A nanobody against Alishewanella curlin subunit CsgB

Target sequence: MGVAEVSANDASISLAQLLDRHGNSNALVILQRGTVNSADVTQSGLANVAELQQIGMLNEIALQQAGVGNQASVRQVGFGNQANLAQLGNANAISLEQWGGQSFDLTQIGNGIEISIVQY

Starting nanobody, numbered sequentially rather than by an antibody scheme: QVQLQESGGGLVQAGGSLRLSCTYSGQGFSLYSFGWFRQAPGKERETVATILYDGVTTQYADAVKGRFTISRDNAKDTVYLEMNSLKPEDTAVYYCASLLLLGPGSREMNWGQGTQVTVSS

A model of the two together, with the target as the first chain:
């Protein structure tokens, strides 16, 4: 239940800045442009942050964050991208960018695991 | 099983036209949405044009708007890409892809083998 709106007007927002703005609440920002884009997000715990952007058609995100201070950034551009992500633990981070028809599954289990992926 | 076969590629002079075809073999063609993608040498694959299962909803990359038209013919299980006013920058291998949504988190996606389009100046 702890989803708070995050302002997207800042040029650069760090996790510390987001926590300052929203305290220990979970935060979720979704931008969907196009047709039949789908995002399914579950955030349980405290201070989990997700920023999702889907541009195109038939892009799909499934994200689960469970714990404290997990951060996810997902950007899908094109047709038929699929991301299935889970962060289980604390202070895990993932940045995923998919361009056209890509599929990516990842479960981070632990603390402080950072991953950055770009798929073309 | 579902298979996609592209055809219609070739060599054409700038300003010319080509029509690509993507023939679908399998069941349930009308339930699928389709996309055309392209990959030029040394560049990343990019989405060119897409058409939803309703046969009407389409989207195009900015670089091809007004020049390319995607369409589908459910009677022939075929998707087309009409390419007009071709430019050397359109030179690439063009791929067809199909997508069927089966439910939350569940989908079927298939890719063709590609067809070469070469536009000479």

All structures and effects described here were predicted by computation, and none was measured in an experiment.

1. Bearing Q59Y in CDR2, the binder was predicted to bind the target less strongly than the starting design. Neither sequence had a reliable pose on CsgB, so the exchange of an amide for an aromatic ring could not be tied to any contact. The starting sequence remained the working design.

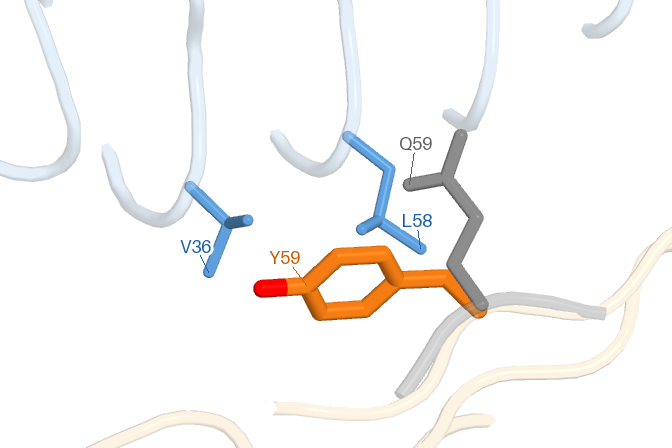
Q59Y near target Val36 and Leu58, with the old binder laid onto the new pose, the old side chain gray, the new one orange and target residues blue. In every panel, a dashed line is a polar contact in that particular model; the text counts only contacts that most of the models share.

2. Given L52V in CDR2 with P104D and G105A in CDR3, the binder was expected to bind worse. The changes shortened a hydrophobic side chain, replaced a rigid proline with an acid and added a methyl group to the loop. With the pose still uncertain, none could be singled out, and all were dropped.

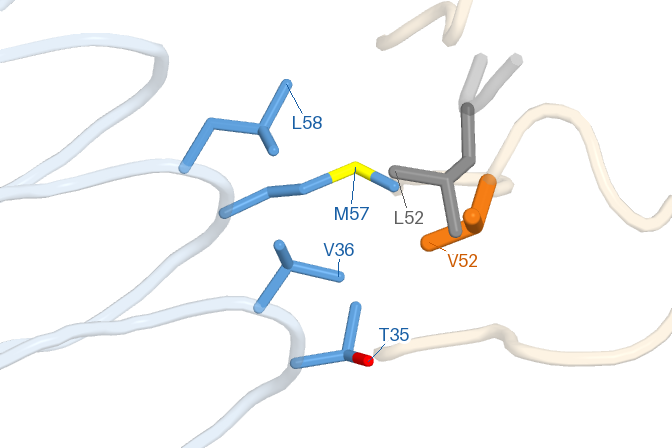
L52V with target Thr35, Val36, Met57 and Leu58.

3. Relative to the working design, L52N seemed to disfavor complex formation in the model. Asparagine is close to leucine in size but polar, so the loss may reflect a preference for a hydrophobic group at this CDR2 position. There was no dependable pose to support that inference, and Leu52 stayed.

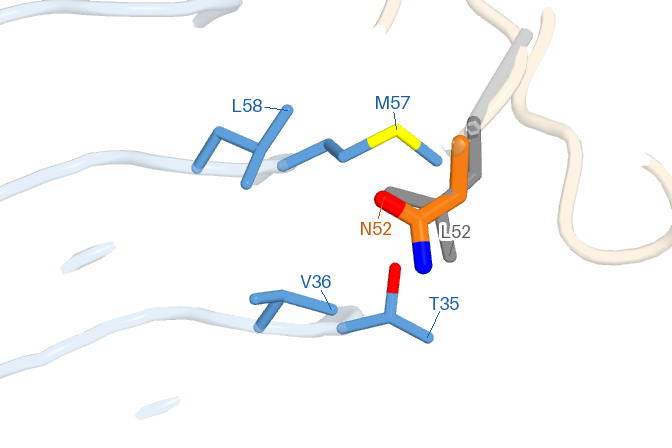
L52N with target Thr35, Val36, Met57 and Leu58.

4. For S33T in CDR1, the predicted outcome was a loss of affinity. Threonine keeps the hydroxyl of serine and adds a methyl branch. The binder again had no settled position on the target, which left the result unexplained, and Ser33 was retained.

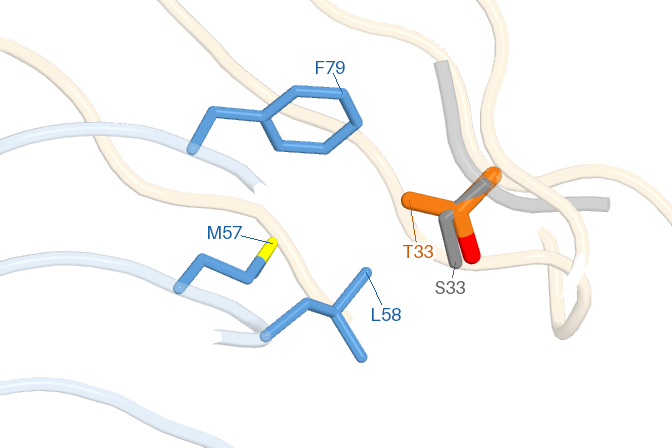
S33T beside target Met57, Leu58 and Phe79.

5. With L99T in CDR3, the binder was predicted to bind less strongly. A smaller, more polar side chain offers less hydrophobic surface to bury, although neither pose was trustworthy enough to show whether this mattered. The change was discarded.

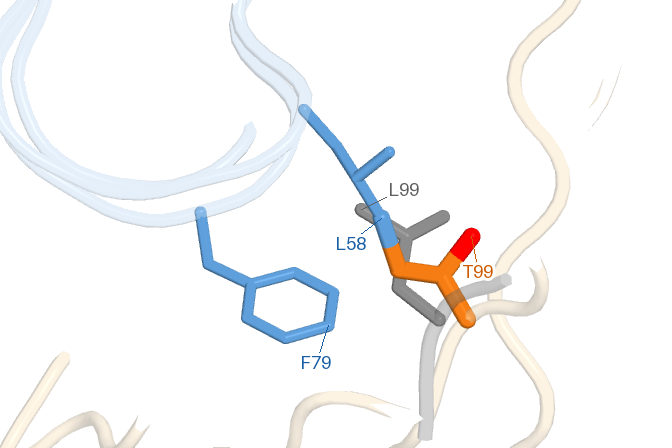
L99T near target Leu58 and Phe79, with the old binder laid onto the new pose.

6. Given G105L in CDR3, the binder was expected to bind better. The glycine version had no reliable pose, whereas this variant had one. Leu105 lay against target Glu60, Ala62 and Asn84 and made backbone hydrogen bonds with target Glu60 and Gln82. Leucine probably covered the small alanine and the carbon atoms of its polar neighbors on these strands, and removing a glycine may also have steadied the loop. This became the working design.

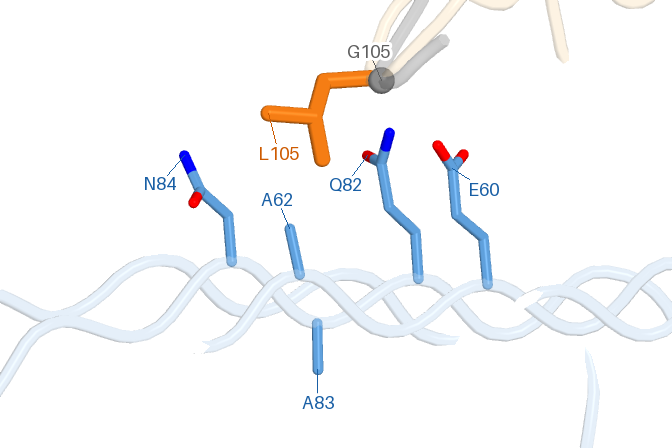
G105L with target Glu60, Ala62, Gln82, Ala83 and Asn84.

7. Together, L52Y and Q59Y in CDR2 and S106N in CDR3 seemed to disfavor the modelled complex strongly. In the working design, Leu52 had rested on target Val36, Met57 and Leu58, Gln59 on target Gly56 and Met57, and Ser106 had only grazed target Gln82. The variant had no reliable pose. Three larger side chains may have been too much to accommodate at once, but no single change could be blamed, and the set was rejected.

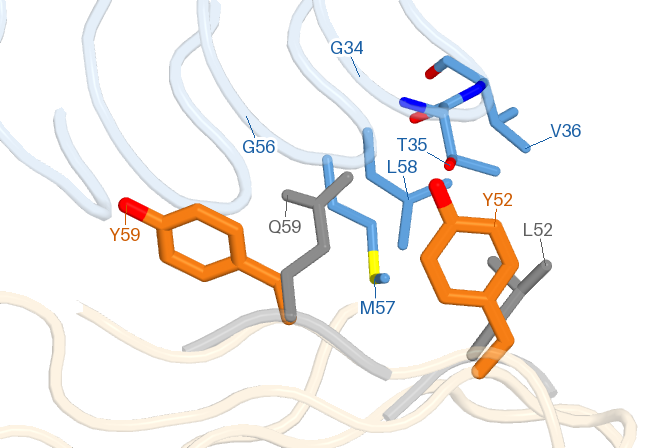
L52Y and Q59Y near target Thr35, Val36, Gly56, Met57 and Leu58, with the variant laid onto the earlier design's pose.

8. For T50G and Q59Y in CDR2 with L101K in CDR3, the predicted outcome was a large gain of affinity. Leu101 had lain against target Leu58, while Lys101 formed a salt bridge with target Glu60. Tyr59 kept the glutamine's contacts with target Gly56 and Met57. Thr50 had pressed on target Met57 and Phe79, which Gly50 hardly reached. Elsewhere, framework Thr47 gained contact with target Gly78 and Phe79 and a hydrogen bond to the Phe79 backbone. Binder Ser33 eased off target Phe79, and binder Leu52 left target Met57. Removing the Thr50 side chain may have let the target loop settle toward the framework, and the charge pair plausibly helped. Tyr59 had appeared in two poorer variants, so its value may depend on its surroundings. The contributions could not be separated, and all three changes were carried forward.

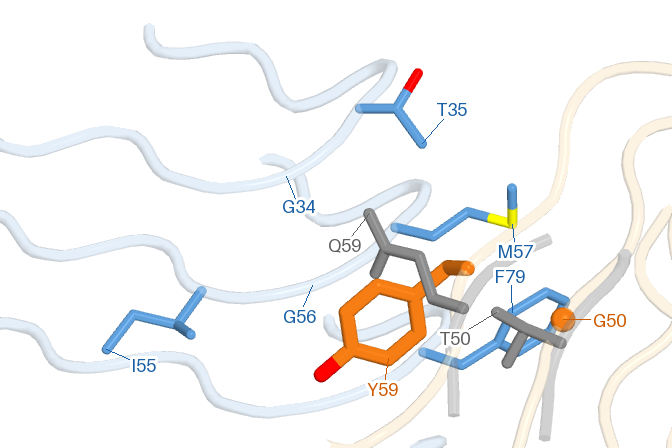
Q59Y and T50G with target Thr35, Ile55, Gly56, Met57 and Phe79.

9. Bearing S33R and G35F in CDR1 and L99I in CDR3, the binder was predicted to bind much less strongly, and its pose became uncertain. All three positions had bordered target Phe79. Binder Ser33 had brushed it and target Leu58, binder Gly35 had just reached it, and binder Leu99 had lain against it and target Gly80. Two bulky replacements could have crowded that ring, though the altered branching at position 99 may also have contributed. None was kept.

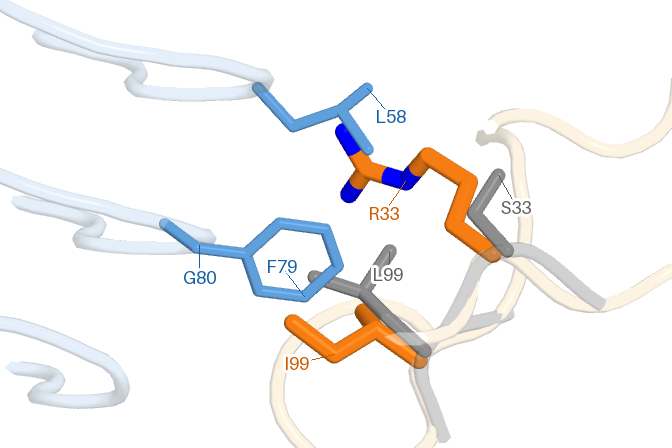
S33R and L99I near target Leu58, Phe79 and Gly80, with the variant laid onto the earlier design's pose.

10. Given R107E in CDR3, the binder was expected to bind far worse. Arg107 had hydrogen-bonded to the backbone of target Gly80 and Gln102 and rested against target Gln82. With glutamate there was no reliable pose. Arginine can donate hydrogen bonds to backbone carbonyls, which the shorter, negatively charged glutamate cannot do, and this probably accounted for the loss. Arg107 stayed.

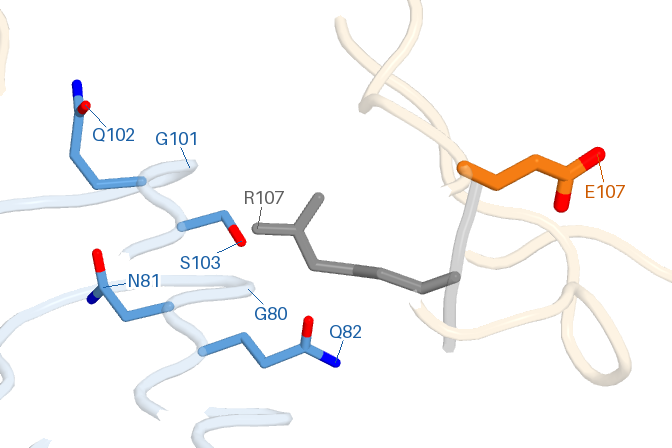
R107E near target Gly80, Gln82, Gly101 and Gln102, with the variant laid onto the earlier design's pose.

11. Relative to the working design, T57L in CDR2 seemed to leave the modelled complex about as favorable as before. Binder Thr57 had sat against target Thr35, while the leucine made only glancing contact with target Thr35, Val36 and Met57. Several light contacts apparently made up for one firmer one without adding anything, and the threonine was retained.

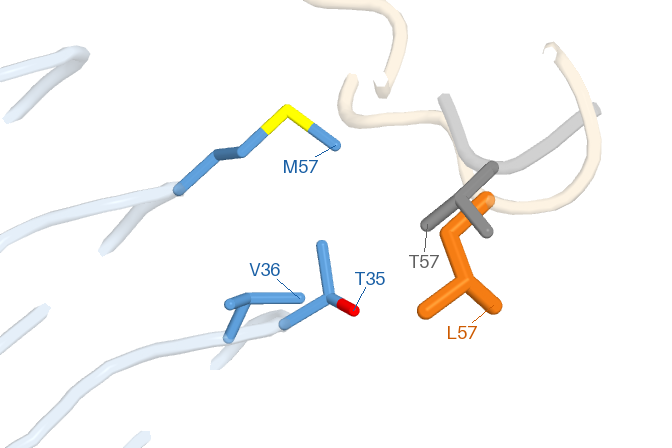
T57L with target Thr35, Val36 and Met57.

12. For T57S in CDR2 with L99V and K101R in CDR3, the predicted outcome was a large loss of affinity. Binder Ser57 only skimmed target Thr35 and Met57, where threonine had rested firmly on Thr35. Val99 kept target Phe79 but traded target Gly80 for Leu58. Arg101 preserved the salt bridge to target Glu60, and binder Leu52 regained target Met57. These modest shifts did not explain so large a loss, although they showed that keeping the charge pair was not sufficient. The working design was unchanged.

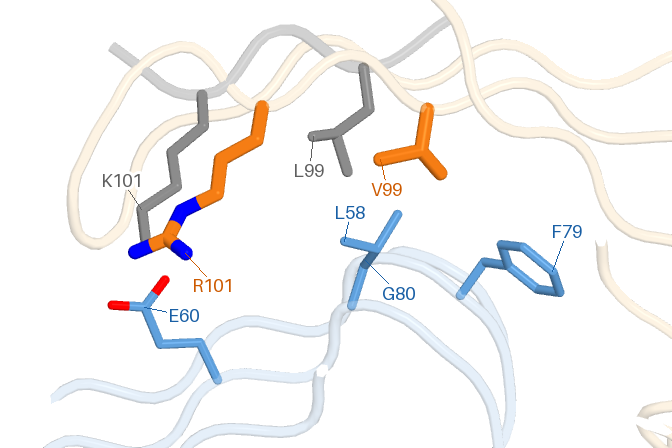
L99V and K101R with target Leu58, Glu60, Phe79 and Gly80.

13. With S33P in CDR1, Y59M in CDR2 and L99V in CDR3, the binder was predicted to bind much less strongly. Pro33 pressed on target Leu58, which serine had only brushed. Met59 kept target Gly56 and Met57 and added Phe79, and binder Leu52 again reached target Met57. Against these gains, Val99 touched target Phe79 without Gly80, binder Leu105 lost target Asn84, and binder Met109 lost target Gly101. A looser CDR3 may have outweighed the new contacts. Every replacement of Leu99 had occurred in a poorer variant, but valine was never tested alone. The set was dropped.

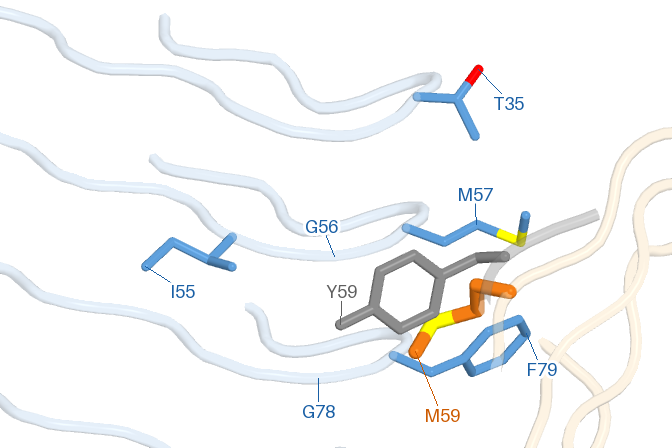
Y59M with target Thr35, Gly56, Met57, Gly78 and Phe79.

14. Given S33L in CDR1, the binder was expected to bind far worse. Serine had made light contact with target Leu58 and Phe79, and the leucine variant had no reliable pose. Those hydrophobic neighbors might appear to suit leucine, but the space was probably too tight. That reading also fitted the poorer variants with threonine, arginine or proline here, so Ser33 stayed.

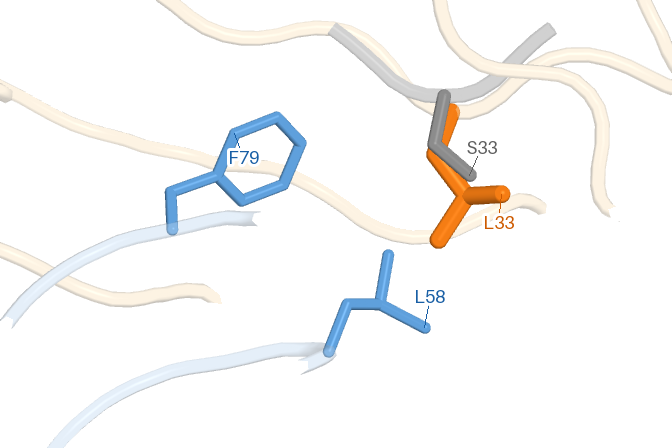
S33L near target Leu58 and Phe79.

15. Relative to the working design, L52Y in CDR2 seemed to favor complex formation in the model. Tyr52 lay against target Val36 and Leu58, just as leucine had, so the contacts alone did not explain the gain. The broad ring may have covered this hydrophobic pair more fully. The same change had been part of variant 7, where S106N or the absence of T50G and L101K could account for the different result. Tyr52 was kept.

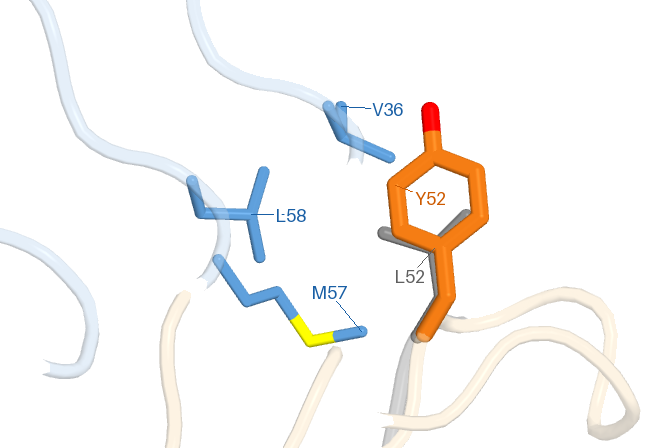
L52Y with target Val36, Met57 and Leu58.

The best design overall was variant 15, carrying T50G, L52Y, Q59Y, L101K and G105L. It was predicted to bind far better than the starting design, with moderate confidence in the interface.

Final sequence: QVQLQESGGGLVQAGGSLRLSCTYSGQGFSLYSFGWFRQAPGKERETVAGIYYDGVTTYYADAVKGRFTISRDNAKDTVYLEMNSLKPEDTAVYYCASLLKLGPLSREMNWGQGTQVTVSS

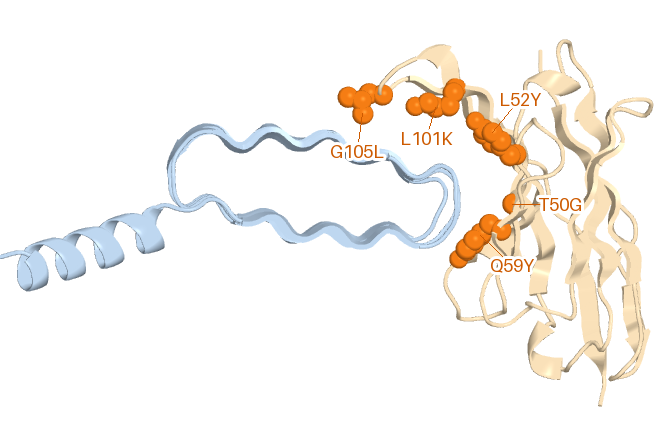
The whole final complex, with the target pale blue, the binder pale orange and side chains that differ from the start as orange spheres.

The predictions favored a binder that surrounded the target's Phe79 loop with hydrophobic groups while leaving it room. Binder Leu99, Met109 and framework Phe37 and Thr47 lay against that residue, with small side chains nearby at binder positions 33, 35 and 50. In CDR2, they favored Tyr52 over target Val36 and Leu58, alongside Tyr59 over target Gly56 and Met57. Binder position 57 accepted threonine or leucine.

In CDR3, the predictions favored Leu105 on the strands around target Ala62 and Arg107 as a hydrogen-bond donor to the backbone of target Gly80 and Gln102. Lys101 paired with target Glu60, though its benefit was never isolated. They argued against bulk at binder position 33, an acid at 107 and, less firmly, replacing Leu99. Framework Lys65 remained close to the like charge of target Arg33, a possible repulsion that no variant tested.